Editing a minibinder against an Lrp/AsnC family regulator

A histidine, able both to hydrogen-bond and to lie against aromatic rings, sits midway along an exposed strand of the target, an Lrp/AsnC family transcriptional regulator from a Cloacimonadota bacterium.

Target sequence: MAEKYKANAYVLIKVEASMAHNVYNQLNNLKSIIQVDPVTGPHDIIAIVESPDVSTLGSFIINKIRTIEGVRDTLTCHIIKFGL

Starting binder, 93 residues: SDRDEDEIRELVERLKAAFERVVEEVREDPDDVESLIKAAPDFPVVIEAVQEDGELEVRLAFDYKSPDGREVVETIFDRFVDVVERELRDRSS

Folding the sequences together gives this model.
Amino acid sequence: MAEKYKANAYVLIKVEASMAHNVYNQLNNLKSIIQVDPVTGPHDIIAIVESPDVSTLGSFIINKIRTIEGVRDTLTCHIIKFGL
Amino acid sequence: SDRDEDEIRELVERLKAAFERVVEEVREDPDDVESLIKAAPDFPVVIEAVQEDGELEVRLAFDYKSPDGREVVETIFDRFVDVVERELRDRSS
């Protein structure tokens, strides 16, 4: 088995309009999230997440982000870097 | 440099095709049909790639909606990374 690889991701988040500040504040309190930016477009917030592996990242999305009151949906964009 | 950009673009298209093949292979595995059904909503995948400073940055998008689908996504991710690593090694050798 190849060595575990670090999983970094942008998490694109749709929130209920009345709950954006609640979601923003709760996201900023999570240790795995290193940056939270409100944005315009089809999603309302982009969070930058750092995780030791893909399994932990997936669990974090499901159990810690999607469970925040006001989060309607997420889309996780994994970032993988390869040497050329 | 323009040739390098065209070569990277062709690699990206091959990686997109390889990713779709990996997903289909996982879906065809009869040992875990219920997990595949539960994971289906997690696979609206967009693959993009950017080349910068001697690195290829690949972006894979998944919807993580359920614990049951997570294991299937992890399998797809692991197989795809193996494919990319092999493709990059073959080009460098």

That histidine is target His78. The binder's second strand pairs with the target strand from Thr76 to Phe82, while the following loop and third helix cover the target helix around Val54 to Ile62. All structures and binding effects here are computed, not measured. Each variant edits the current lead, initially the starting binder, and edited positions always belong to the binder.

Q: What happens with glutamate 55 to leucine plus leucine 56 to phenylalanine?

A: The pair is predicted to be deleterious. In the binder's second strand, Glu55 only grazes the target, while Leu56 bonds to target Phe82 through the backbone and touches target Leu84. The variant has no reliable modelled pose, so neither edit can be singled out.

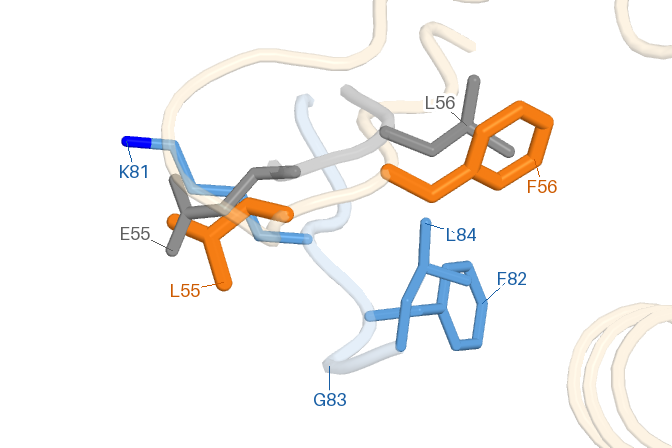
Glutamate 55 to leucine and leucine 56 to phenylalanine near target Lys81, Phe82 and Leu84, with old side chains gray, new ones orange and target residues blue. Dashes in these pictures mark polar contacts in a single prediction; the description keeps to bonds found in a majority of the models.

Q: What about leucine 56 to phenylalanine with serine 66 to isoleucine?

A: Again the prediction is deleterious. Binder loop residue Ser66 only brushes target Ile62, and no dependable pose emerges. The shared phenylalanine may be too bulky beside target Leu84, though it is never tested alone.

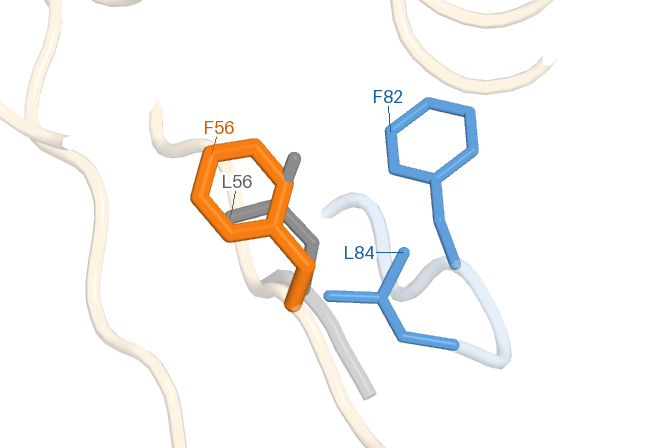
Leucine 56 to phenylalanine beside target Phe82 and Leu84.

Q: How does glutamate 57 to arginine fare?

A: It is predicted to be deleterious. The strand's glutamate lies against target Ile79 and Lys81. Arginine could repel that lysine, but without a trustworthy pose this remains an inference.

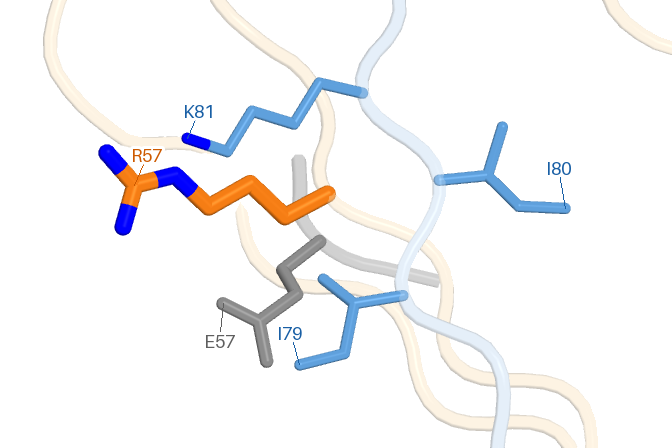
Glutamate 57 to arginine near target Ile79 and Lys81.

Q: What follows from glutamate 74 to glutamine with arginine 91 to threonine?

A: A strongly beneficial effect is predicted, and this becomes the current lead. In the third helix, Glu74 merely touches target Ser55, whereas glutamine rests against target Val54 and Ser55 and hydrogen-bonds to their backbone. Position 91 makes no lasting contact either way, so the neutral amide is the likelier cause, though not isolated.

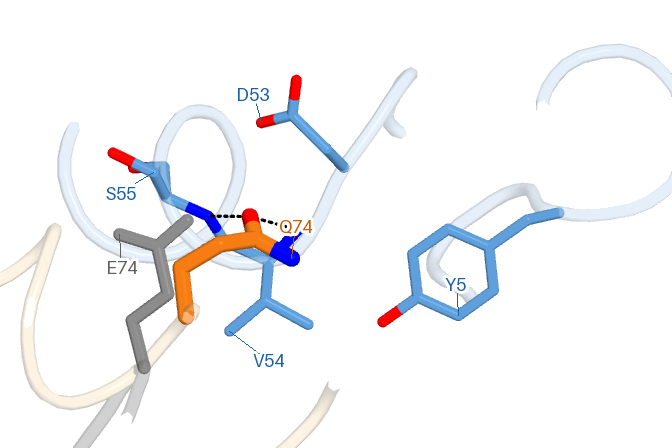
Glutamate 74 to glutamine near target Asp53, Val54 and Ser55.

Q: And glutamine 74 to histidine?

A: This edit is predicted to be strongly deleterious. Histidine still touches target Val54 and Ser55 but loses the bonds to their backbone. Its rigid ring probably cannot place a bonding group where the flexible amide does.

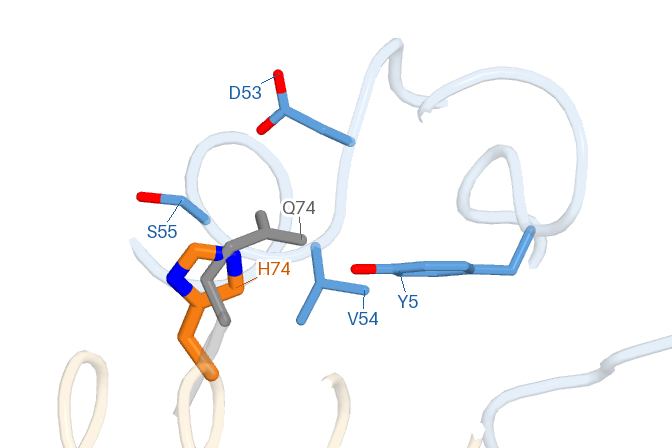
Glutamine 74 to histidine near target Asp53, Val54 and Ser55.

Q: What does arginine 70 to leucine do?

A: It is predicted to be beneficial and joins the current lead. From the third helix, arginine hydrogen-bonds to the backbone of target Ser55. Leucine gives up that bond but keeps contact with target Ser55, Gly58 and Ser59. A nonpolar side chain may cover these small residues without the cost of partly burying a charge.

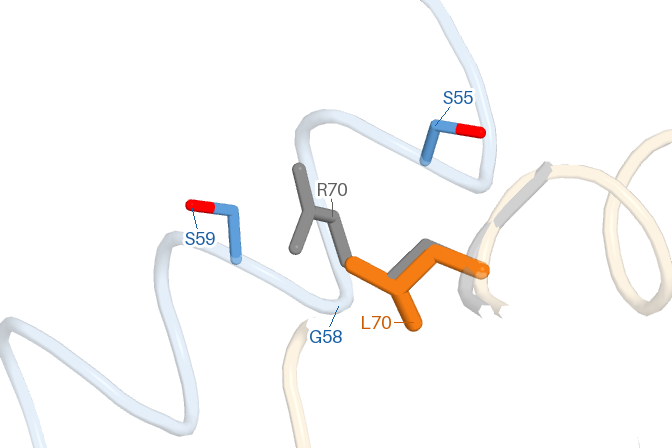
Arginine 70 to leucine beside target Ser55, Gly58 and Ser59.

Q: How does leucine 56 to isoleucine compare?

A: The prediction is neutral, so leucine stays. Isoleucine preserves the backbone pairing with target Phe82 and the contact with target Leu84, as suits an aliphatic residue of the same size.

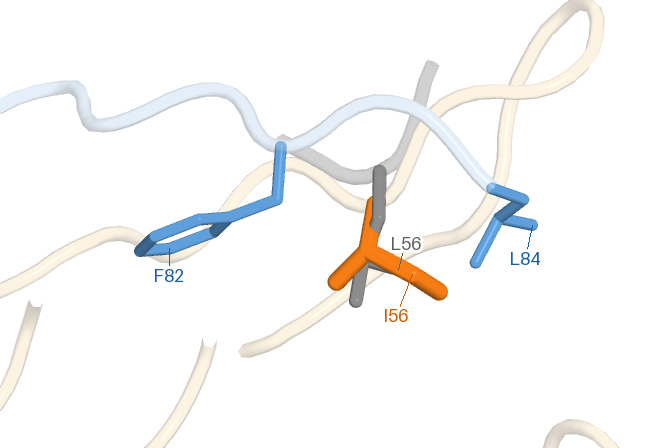
Leucine 56 to isoleucine beside target Phe82 and Leu84.

Q: What comes of alanine 61 to glutamate?

A: This is predicted to be neutral and is not kept. Both residues touch target Cys77 from the binder's strand, and the added charge finds no partner on the target.

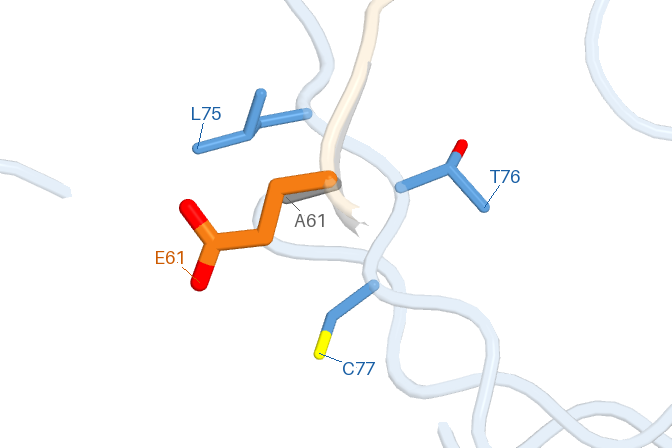
Alanine 61 to glutamate near target Leu75, Thr76 and Cys77.

Q: What is the effect of phenylalanine 62 to tyrosine?

A: A deleterious one is predicted. Tyrosine keeps the strand pairing with target Thr76 and the contact with target His78, and adds a hydrogen bond to that histidine. However, binder Tyr64 loses its own bond to it, and strand contacts with target Cys77 and Ile79 disappear. The new hydroxyl seems to compete with an existing partner.

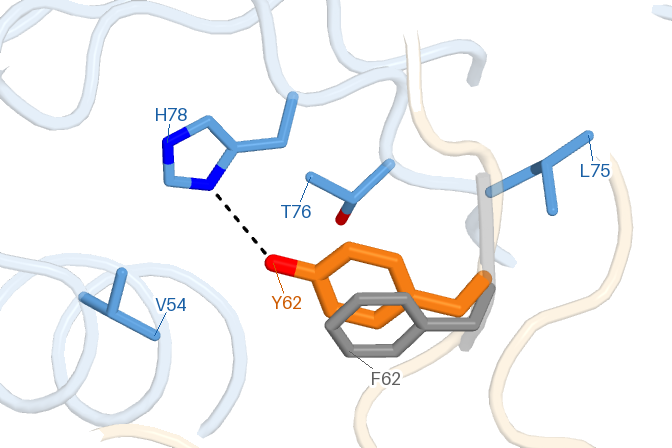
Phenylalanine 62 to tyrosine near target Thr76 and His78.

Q: What about arginine 3 to leucine with tyrosine 64 to aspartate?

A: Together they are predicted to be strongly deleterious. Near the binder's start, position 3 loses only a glancing contact with target Leu84. Loop residue Tyr64 lies against target Gly58, Ile61, Ile62, Thr76 and His78, hydrogen-bonding to the histidine. Aspartate instead touches target Arg66 and bonds to target Thr74 and Thr76, which probably cannot make up for the missing ring.

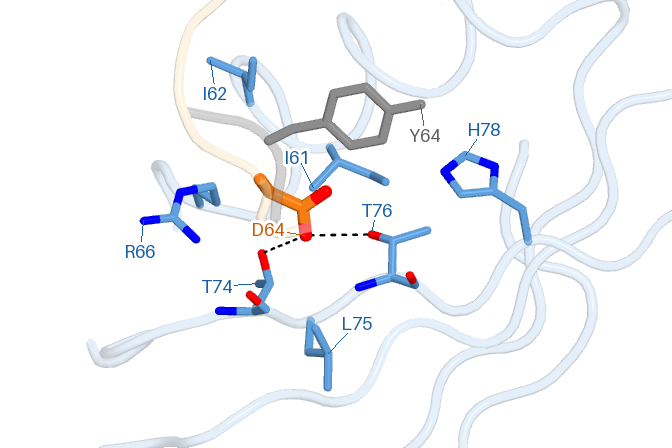
Tyrosine 64 to aspartate among target Ile61, Ile62, Arg66, Thr74, Thr76 and His78.

Q: How do phenylalanine 62 to aspartate and glutamine 74 to asparagine fare?

A: The predicted effect is strongly deleterious. Asp62 keeps the backbone pairing but no longer covers target His78. The shorter Asn74 touches target Ser55 without bonding to the backbone there. Either loss could be responsible.

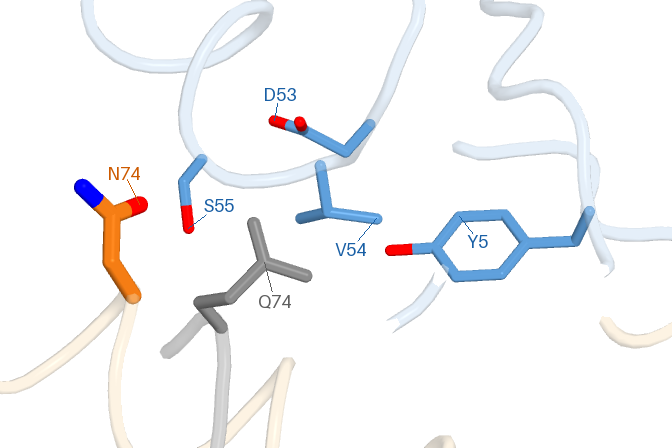
Glutamine 74 to asparagine near target Asp53, Val54 and Ser55.

Q: What happens with glutamine 51 to asparagine plus tyrosine 64 to arginine?

A: This pair is predicted to be strongly deleterious. Gln51, in the binder's first strand, touches target Leu84, while Tyr64 occupies a largely nonpolar patch that may suit a charge poorly. With no reliable pose, the cause stays uncertain.

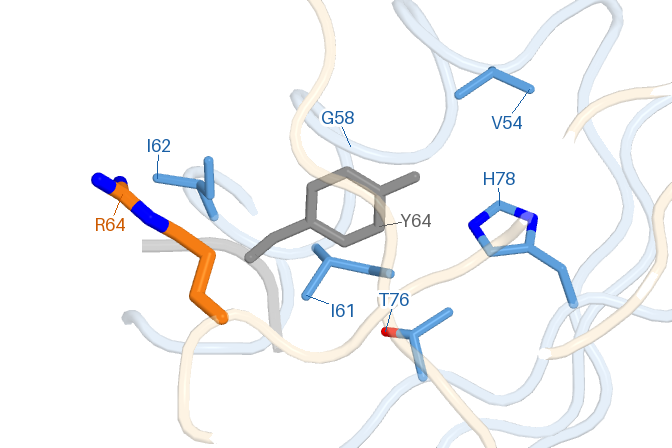
Tyrosine 64 to arginine, laid onto the earlier design's pose, near target Ile61, Ile62 and His78.

Q: And aspartate 63 to phenylalanine with leucine 88 to alanine?

A: The prediction is strongly deleterious. In the loop, Phe63 removes a like-charge approach to target Asp73 and meets target Leu75. But Ala88, in the third helix, loses leucine's contact with target Phe82, and binder Tyr64 no longer rests against target His78. These losses may outweigh the gains.

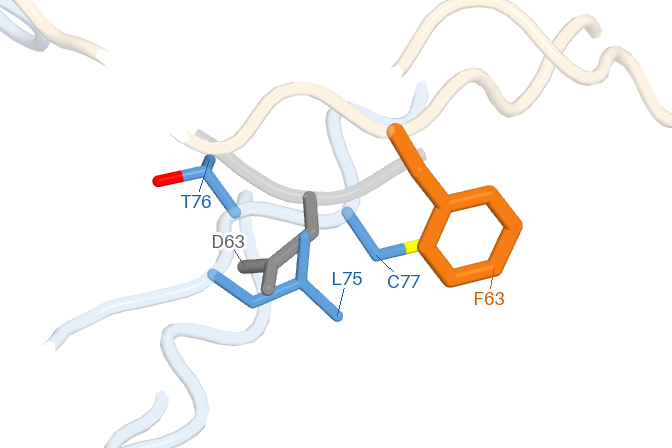
Aspartate 63 to phenylalanine near target Leu75, Thr76 and Cys77, with the old binder laid onto the new pose.

Q: What follows from glutamate 55 to methionine with aspartate 78 to valine?

A: They are predicted to be beneficial, and both enter the current lead. Methionine lies along target Lys81, Phe82 and Gly83, where glutamate hardly made contact. In the third helix, valine meets target Tyr5, whereas aspartate had no steady partner. Binder Val81 and Asp82 also engage that tyrosine. Added nonpolar contact plausibly helps, but the credit cannot be divided.

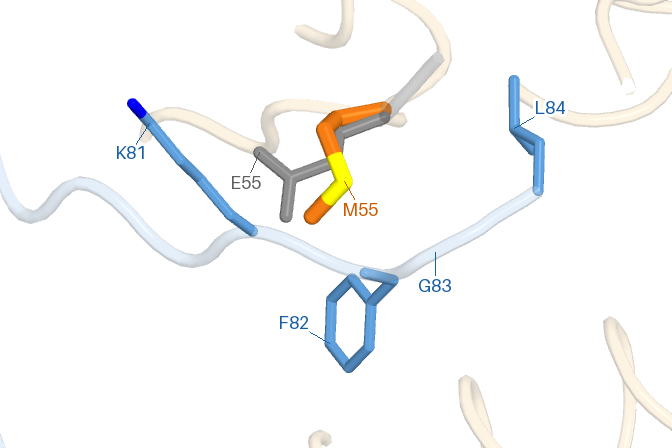
Glutamate 55 to methionine beside target Lys81, Phe82 and Gly83.

Q: What does glutamate 57 to histidine do?

A: It is predicted to be neutral, and glutamate stays. Histidine keeps contact with target Lys81 but leaves target Ile79. A negative charge thus seems unnecessary here, and histidine, unlike arginine, is mostly uncharged.

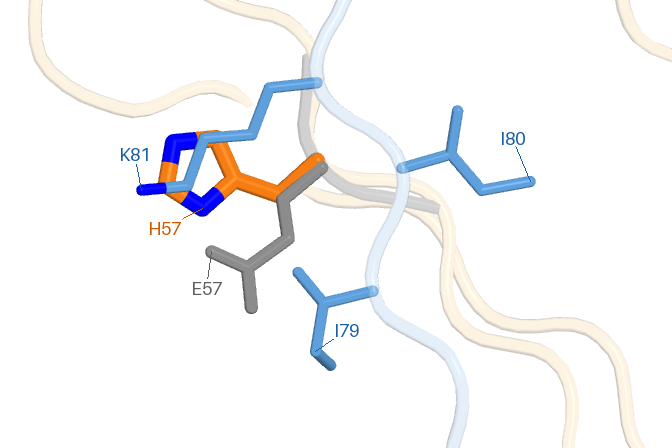
Glutamate 57 to histidine near target Ile79 and Lys81.

Q: How about valine 58 to isoleucine with tyrosine 64 to aspartate?

A: A strongly deleterious effect is predicted. Strand residue Val58 pairs with target Ile80 and touches target Phe82. No credible pose results, and with Tyr64 also gone, isoleucine cannot be judged separately.

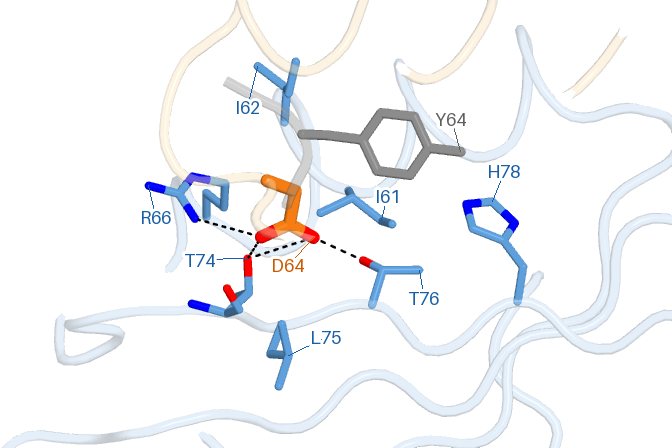
Tyrosine 64 to aspartate near target Ile61, Ile62, Thr76 and His78.

Q: What comes of methionine 55 to valine plus valine 73 to alanine?

A: The combination is predicted to be deleterious. Val55 still reaches target Lys81 but not target Phe82 or Gly83. In the third helix, Ala73 scarcely reaches target Val54, which valine sat against. Both shorter side chains give up contact, and either could matter.

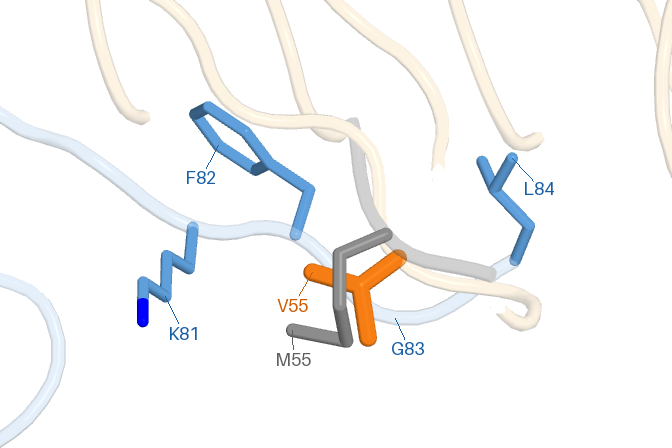
Methionine 55 to valine beside target Lys81, Phe82 and Gly83.

Q: What happens with tyrosine 64 to aspartate and phenylalanine 77 to isoleucine?

A: These edits are predicted to be strongly deleterious. Asp64 hydrogen-bonds to target Arg66, Thr74 and Thr76 but abandons target Gly58, Ile62 and His78. In the third helix, Ile77 retains target Val54 and His78 but loses target Ile80. New polar bonds again seem a poor trade for aromatic packing.

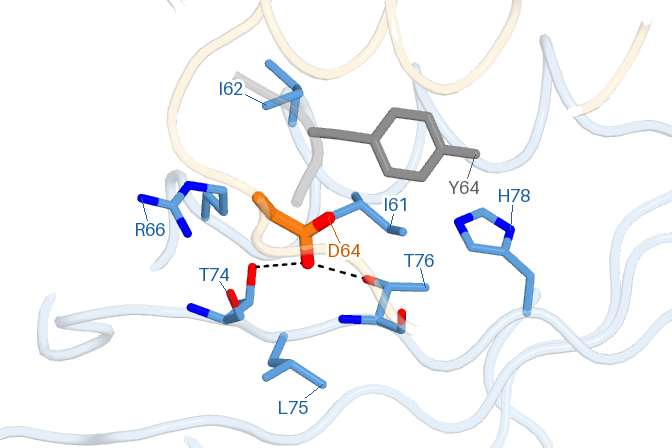
Tyrosine 64 to aspartate among target Ile62, Arg66, Thr74, Thr76 and His78.

Q: And glutamate 7 to glycine with tyrosine 64 to aspartate?

A: The prediction is strongly deleterious, and no dependable pose emerges. Glu7 has no steady target contact, though glycine could loosen the binder's first helix. Losing Tyr64 is the likelier cause, since every variant lacking it fares much worse, although each carries another edit.

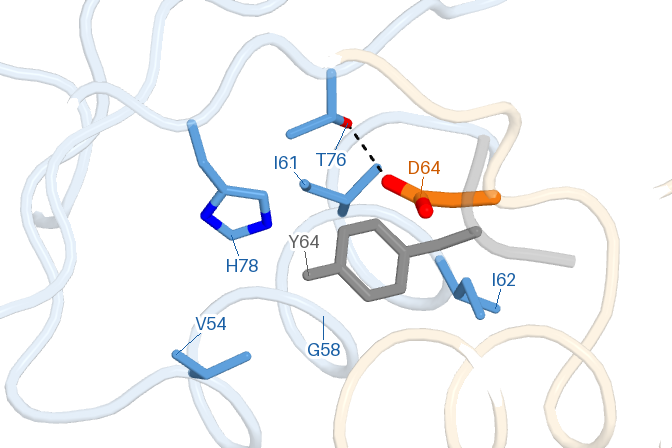
Tyrosine 64 to aspartate near target Gly58, Ile61, Ile62 and His78.

The best design overall carries glutamate 55 to methionine, arginine 70 to leucine, glutamate 74 to glutamine, aspartate 78 to valine and arginine 91 to threonine. It is predicted to be far better than the start, with a confidently modelled interface.

Final binder: SDRDEDEIRELVERLKAAFERVVEEVREDPDDVESLIKAAPDFPVVIEAVQEDGMLEVRLAFDYKSPDGLEVVQTIFVRFVDVVERELRDTSS

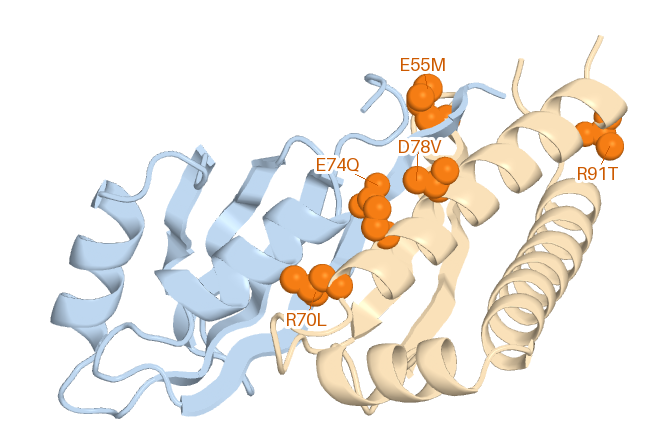
The final complex, with the target pale blue, the binder pale orange and side chains that differ from the start as orange spheres.

The predictions favor a binder strand that pairs with target Thr76, His78, Ile80 and Phe82, with a medium aliphatic residue at binder position 56. Around target His78 they favor the binder's aromatic Phe62, Tyr64 and Phe77. Against the target helix they favor leucine at binder position 70 and glutamine at 74, whose amide reaches the backbone of target Val54 and Ser55. On evidence from paired edits, they also favor nonpolar binder side chains at 55, 73, 78 and 88, covering target Phe82, Val54 and Tyr5.

They disfavor arginine at binder position 57, an added hydroxyl at 62 and histidine at 74. Less certainly, they warn against phenylalanine at binder position 56, asparagine at 74, and charged replacements for the rings at 62 and 64, even when new hydrogen bonds form.